# Fitting a helical minibinder to a mixed polar and oily surface

Where aromatic and aliphatic side chains lie beside charged ones, a binder must cover the oily groups without leaving the charges cut off from water and partners. That is the problem at this site on the UPF0235 protein A1I_04385 from Rickettsia bellii. All structures and outcomes here are computed predictions, plausible but untested by experiment.

Target sequence: MKFFVYNPLLKTASLNIKVKAAAKSNDIKEFIIINDVLHLKLSIKAHAQQGKANEEIINFLAKEWQLLRSNLEITKGHTNSLKTILIKNIDEEYLNLILKPYIK

Starting 75-residue minibinder: SEKIKRRRRILLYILEYIYVSLKDKNVSPEIKELIKEYEEFKEKVNEDSEEDYEKLEEILERLKELAEEEERRRQ

Here is the predicted structure of the unmutated complex.
């Protein structure tokens, strides 16, 4: 079971997340299993409307993981709590290192 | 708290990744000095010391600034 799907030719990763909007604080929790797929749990202060949560997710993850905002994109689940993040221009080793603390 | 501890581990992982990628390369004297500072300091970091992690964050931010300046200077 994989924490993300990596394309070594494009140097991209697809990461599934589960988002709790309108939370007290922005936080990255742990990986959980939903329908046999790993999702990183995330809480975001923004409310889930008109893309505000999506913008805040991108800003928050870019800052936490020292990545460029332009290299992060939501590709699935724009209006759903279950989302897929595409991470561009990423080394697989770097992503493994920064995600390791969220693995129980 | 667990949130703070996770952020600190991520900081250490990022710094070590950068250190390994730069330590044997021909980089500016300013970057070499920061790499040496990190190399010496990382062995002394107290896991529970806020001050020690603030210093690590400072080193990371200085490395990012110098790397951006070096990139601009070349192109």
């Amino acid at each position: 079971m994989k924490f993300f799907v990596y394309n070594p030719l494009l140097k991209t990763a697809s990461l599934n997340i589960k988002v709790k909007a309108a939370a007290k604080s922005n936080d990255i929790k742990e990986f959980i299993i939903i329908n046999d797929v790993l999702h990183l749990k995330l809480s975001i202060k923004a409310h889930a409307q008109q893309g505000k949560a999506n913008e805040e997710i991108i800003n928050f993850l870019a800052k936490e993981w020292q990545l460029l905002r332009s290299n992060l994109e939501i590709t699935k689940g724009h209006t759903n709590s279950l989302k897929t993040i595409l991470i561009k221009n990423i080394d697989e080793e770097y992503l493994n290192l920064i995600l390791k603390p969220y693995i129980k | 708290s667990e949130k703070i501890k996770r952020r600190r581990r991520i900081l250490l992982y990022i710094l070590e990744y950068i250190y390994v990628s730069l330590k044997d390369k021909n980089v500016s004297p300013e970057i070499k000095e920061l790499i040496k500072e990190y190399e010496e300091f990382k062995e002394k970091v107290n896991e529970d010391s806020e001050e020690d992690y603030e210093k690590l964050e400072e080193i990371l931010e200085r490395l990012k600034e110098l790397a951006e300046e070096e990139e601009r200077r070349r192109q």

Each trial modifies the current lead, the best design so far.

## Trial 1: Y13→L, I14→M, Y17→V

These residues sit in binder helix 1. The starting design has no reliable placement on the target, so their contacts are unknown. Does the variant hold on more tightly?

Prediction: Seemingly not; its grip loosens. It cannot be placed reliably either, so no contacts explain the decline. The starting design remains the lead.

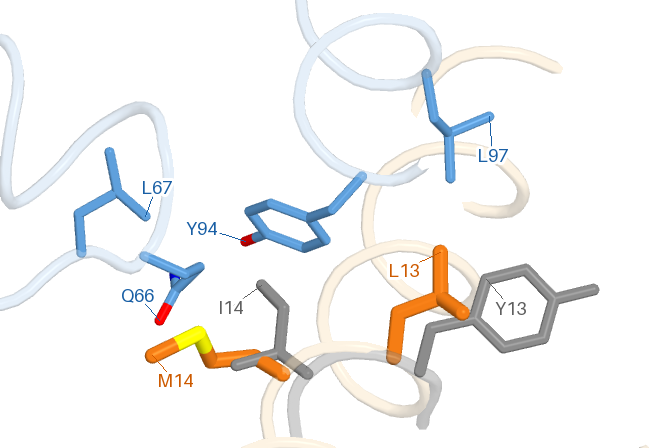
I14→M and Y13→L near target Q66, L67, Y94 and L97, with the old binder overlaid on the new pose (old side chains gray, new orange, target blue). In every panel, a dashed line is a polar contact in that particular model; only those that persist from model to model count as bonds in the text.

## Trial 2: R9→L

Binder R9, also in helix 1, has no assignable partner. Where does the leucine variant stand relative to the current lead?

Prediction: Ahead, and L9 is carried forward. The binder now settles into a defined position, with L9 against target P101. Leucine probably suits the nonpolar proline ring better than charged arginine does.

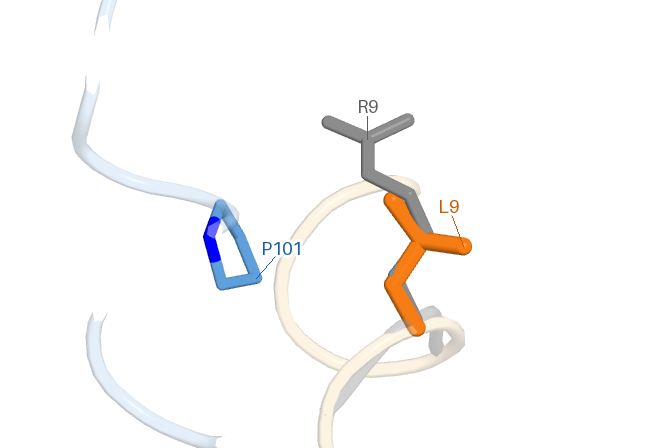
R9→L beside target P101.

## Trial 3: I10→V, I35→L, E50→P

Binder I10 in helix 1 rests on target P101 and Y102. I35 in helix 2 and E50 in helix 3 make no lasting target contact. Would these replacements leave binding any different?

Prediction: Yes, far stronger, and this variant becomes the lead. V10 keeps both partners, L35 and P50 stay off the interface, and binder I14 gains contact with target W65. The smaller valine may let the helix seat more closely, but its contribution is not isolated.

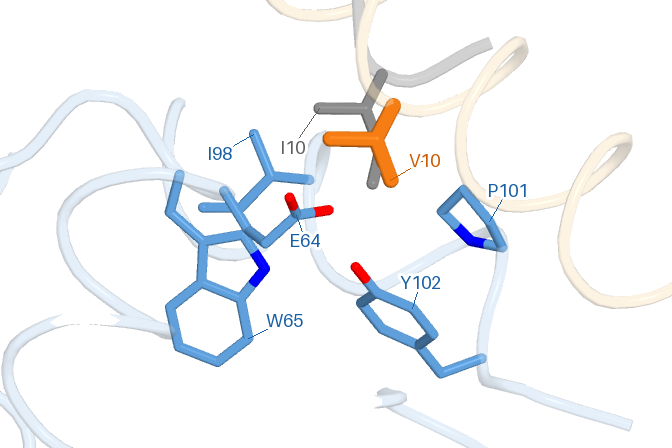
I10→V among target E64, W65, I98, P101 and Y102.

## Trial 4: K3→N, R6→Y, R7→P

In binder helix 1, K3 hydrogen-bonds to the target's N26 backbone and touches D27. R6 forms a salt bridge with target D27, bonds to the I28 backbone, and lies against K29, P101 and Y102. R7 pairs with target E64. Do the replacements improve complementarity?

Prediction: No, binding worsens sharply, and the lead stands. No dependable docking remains. Both salt bridges lose their positive partner, and proline may distort the helix, so several causes are possible.

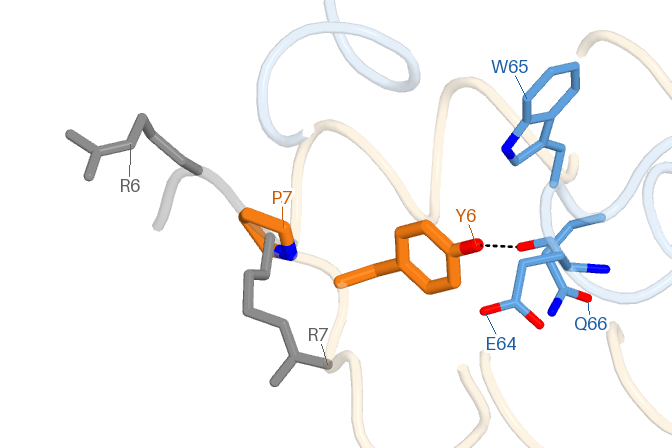
R6→Y and R7→P near target E64, W65 and Q66, with the old binder overlaid on the new pose.

## Trial 5: K3→L

Binder K3, which contacts the target's N26 backbone and D27, now changes alone. Should this be considered a gain-of-binding variant?

Prediction: No, the effect is about neutral, and K3 stays. L3 loses the hydrogen bond but touches target D27 and K29. Binder R6 trades its packing against target K29 for backbone bonds to K29 and P101 and contact with E30. These exchanges may roughly cancel.

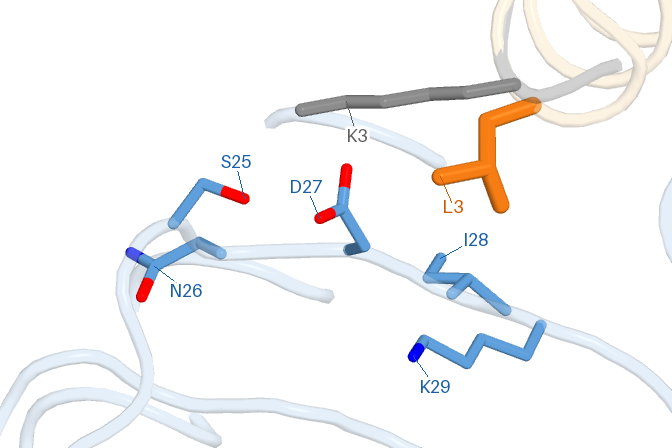
K3→L beside target S25 through K29.

## Trial 6: V20→K, N26→D, P29→E

Binder V20 in helix 1, N26 in a loop and P29 in helix 2 have no persistent target partners. Does this variant grip more tightly?

Prediction: Seemingly yes, slightly, and all three replacements are kept. The new residues do not engage the target either, so contacts leave the small gain unexplained.

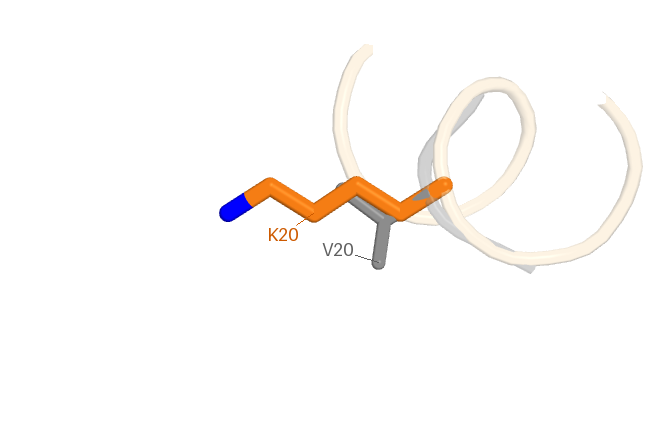
V20→K, with no target residue close enough to draw.

## Trial 7: A67→K

Binder A67 lies in helix 3, outside the interface. Where does the lysine variant stand against the current lead?

Prediction: Behind, so the lead is unchanged. K67 finds no target partner. Binder Y13 gains contact with target K100, but binder K3 loses its bond to target S25, and Y17 parts from target E93 and L97. Any effect appears indirect, and these shifts need not be its cause.

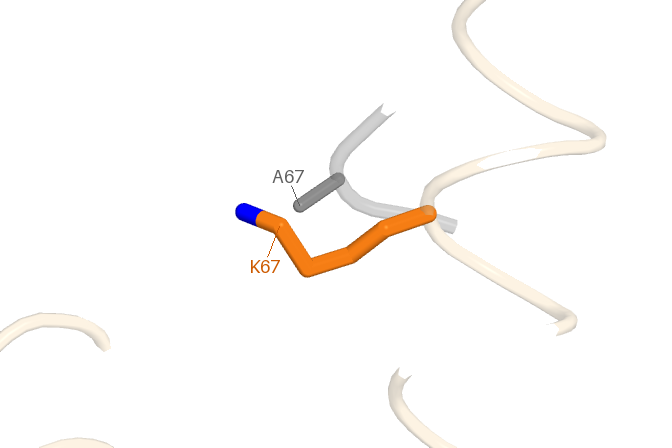
A67→K, with no target residue within drawing range.

## Trial 8: R7→E, V10→L, I14→K

Along binder helix 1, R7 pairs with target E64, V10 meets target P101 and Y102, and I14 nestles among target W65, Q66, Y94 and I98. Would the variant bind any differently?

Prediction: Yes, far more weakly, and it is set aside. Its position on the target becomes uncertain. E7 would face another negative charge and K14 would bring charge into a largely oily patch, both likely costs, though neither is tested alone.

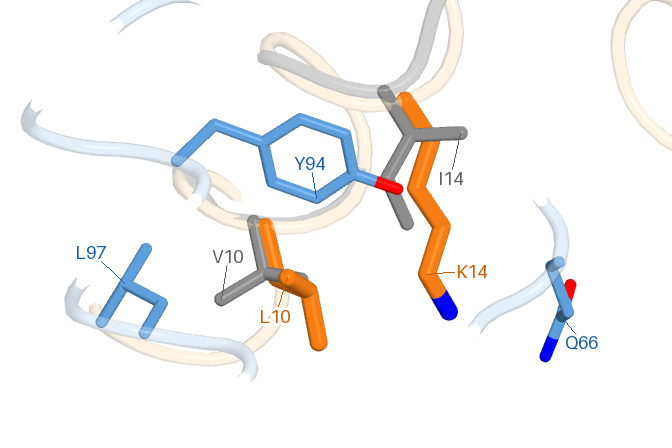
I14→K and V10→L near target Q66, Y94 and L97, with the old binder overlaid on the new pose.

## Trial 9: K3→N, Y17→M, K64→T

Binder K3 contacts target S25, N26 and D27. Y17 hydrogen-bonds to target D91 and leans on E93, Y94 and L97. Binder K64, in helix 3, bonds to target Q66. Do these replacements improve the fit?

Prediction: No, binding is much worse, and none is kept. The model finds no convincing arrangement. Methionine lacks tyrosine's hydroxyl and ring, while asparagine and threonine lack lysine's reach, so several polar links may fail together.

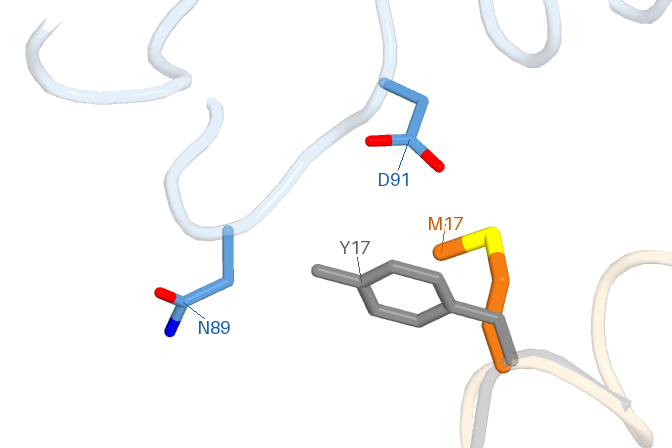
Y17→M near target N89 and D91, with the old binder overlaid on the new pose.

## Trial 10: V10→M, E43→D, E61→K

Binder V10 touches target P101 and Y102, whereas E43 in helix 2 and E61 in helix 3 have no regular target contact. Is this a gain-of-binding variant?

Prediction: No, it suffers a large loss of binding and is dropped. New contacts cannot be assigned. The longer methionine may crowd the interface, although the other replacements could disturb the binder's helices or charge balance.

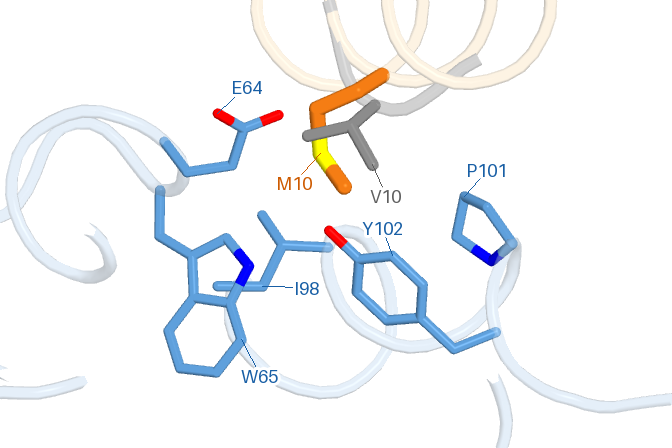
V10→M among target E64, W65, I98, P101 and Y102.

## Trial 11: V10→L, Y13→V

Binder V10 meets target P101 and Y102, and Y13, a helical turn away, covers target L97 and P101. Does the variant hold on more tightly?

Prediction: Seemingly not; its hold weakens, and the lead stays. L10 switches to target E64, W65 and I98, while V13 retains only L97. Binder E2 gains a salt bridge to target K104, and R7 presses against target E64. Binder R6, however, leaves P101 and sits near the like charge of K104. Reduced coverage of P101 plausibly outweighs the gains.

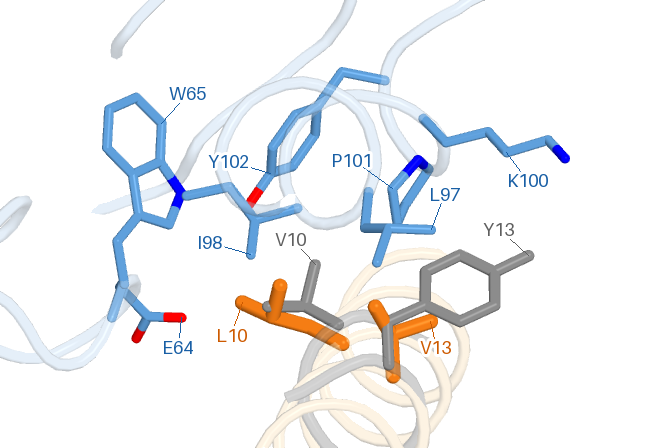
V10→L and Y13→V with target E64, W65, L97, I98, K100, P101 and Y102.

## Trial 12: Y53→V, A67→K

Neither Y53 nor A67, both in binder helix 3, steadily touches the target. Where does this pair stand relative to the current lead?

Prediction: Ahead, and both replacements carry forward. Neither new residue contacts the target, but binder R7 gains a hydrogen bond to the target's E64 backbone. The contacts lost in trial 7 are lost again, so they alone cannot explain that setback. Since A67→K alone fares worse on the same lead, Y53→V makes the difference, at least alongside K67, perhaps by adjusting how the helices pack.

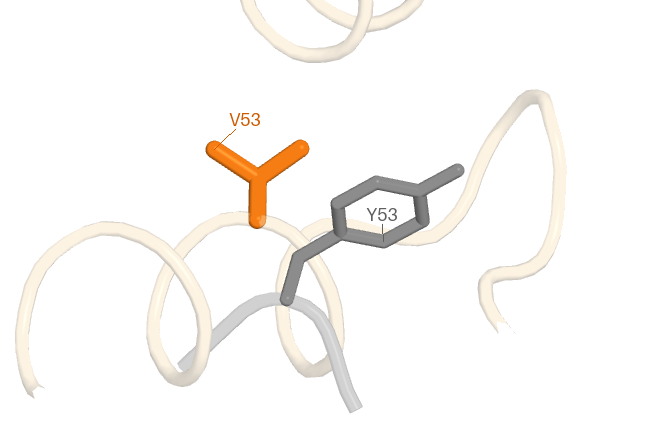
Y53→V, with no target residue near enough to show.

## Trial 13: R7→K, I14→R, L35→I

Binder R7 holds target E64 by both side chain and backbone, and I14 touches target W65, Q66 and Y94. L35 in helix 2 is off the interface. Would these replacements alter binding?

Prediction: Yes, it becomes far weaker, and the lead is retained. No trustworthy binding geometry emerges. As in trial 8, a charge at position 14 probably suits the aromatic patch poorly. Lysine may also fail to reproduce arginine's hydrogen bonding.

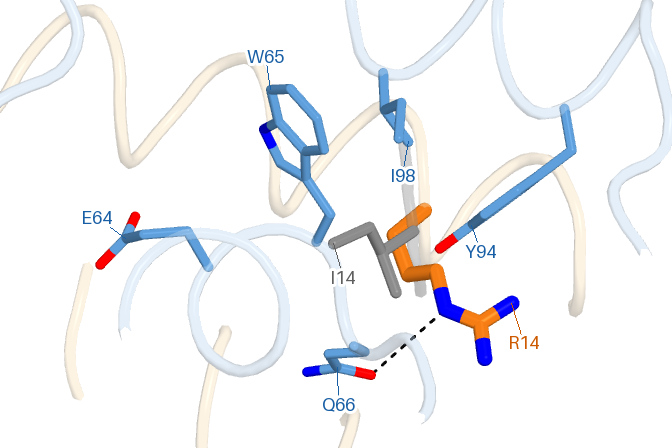
I14→R among target E64, W65, Q66, Y94 and I98.

## Trial 14: L9→R, V10→I, E54→K

Binder L9 and V10 share target P101, and V10 also meets Y102. E54 in binder helix 3 has no stable target partner. Do the replacements improve complementarity?

Prediction: No, binding worsens greatly, and they are discarded. R9 touches P101 and bonds to its backbone, I10 keeps valine's partners, and K54 stays clear. Binder R6 loses contact with target K29. These modest changes hardly explain so large a drop, though its direction agrees with trials 2 and 3.

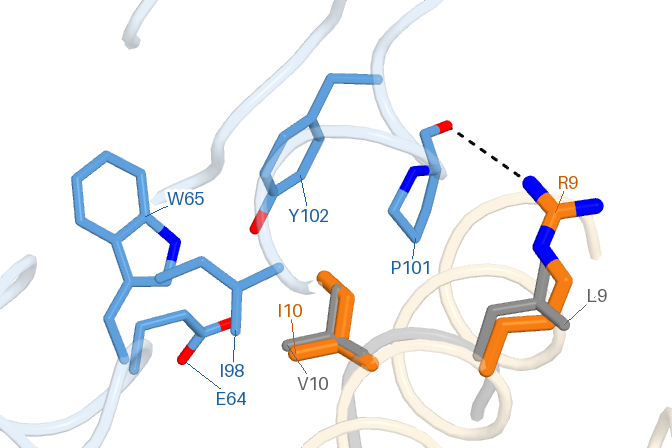
V10→I and L9→R with target E64, W65, I98, P101 and Y102.

## The resulting design

The best design comes from trial 12 and carries R9→L, I10→V, V20→K, N26→D, P29→E, I35→L, E50→P, Y53→V and A67→K. It is predicted to bind far better than the start, with moderate confidence in the modelled interface.

Final sequence: SEKIKRRRLVLLYILEYIYKSLKDKDVSEEIKELLKEYEEFKEKVNEDSPEDVEKLEEILERLKELKEEEERRRQ

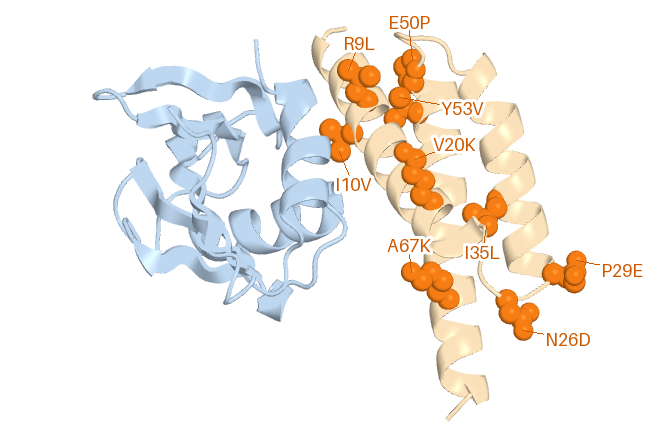
The final complex, target pale blue and binder pale orange, with side chains that differ from the start as orange spheres.

## What this target wants

The predictions favor an interface carried by binder helix 1, with helix 3 adding L60 against target Q66. At its center they favor nonpolar side chains: leucine at 9 against target P101, compact valine at 10 against P101 and Y102, and isoleucine at 14 against W65, Q66 and Y94. Of these, only L9 is tested alone.

On one side, binder arginines 6 and 7 pair with target D27 and E64 and bond to the target's backbone, while position 3 accepts lysine or leucine. On the other, binder Y13 covers target L97, K100 and P101, and Y17 bonds to target D91 while resting on Y94.

The predictions disfavor variants with charge at 9 or 14, larger side chains at 10, or loss of these arginines and tyrosines, though most of that evidence comes from combined replacements. Positions away from the interface also matter, and are best judged in combination with the rest of the binder.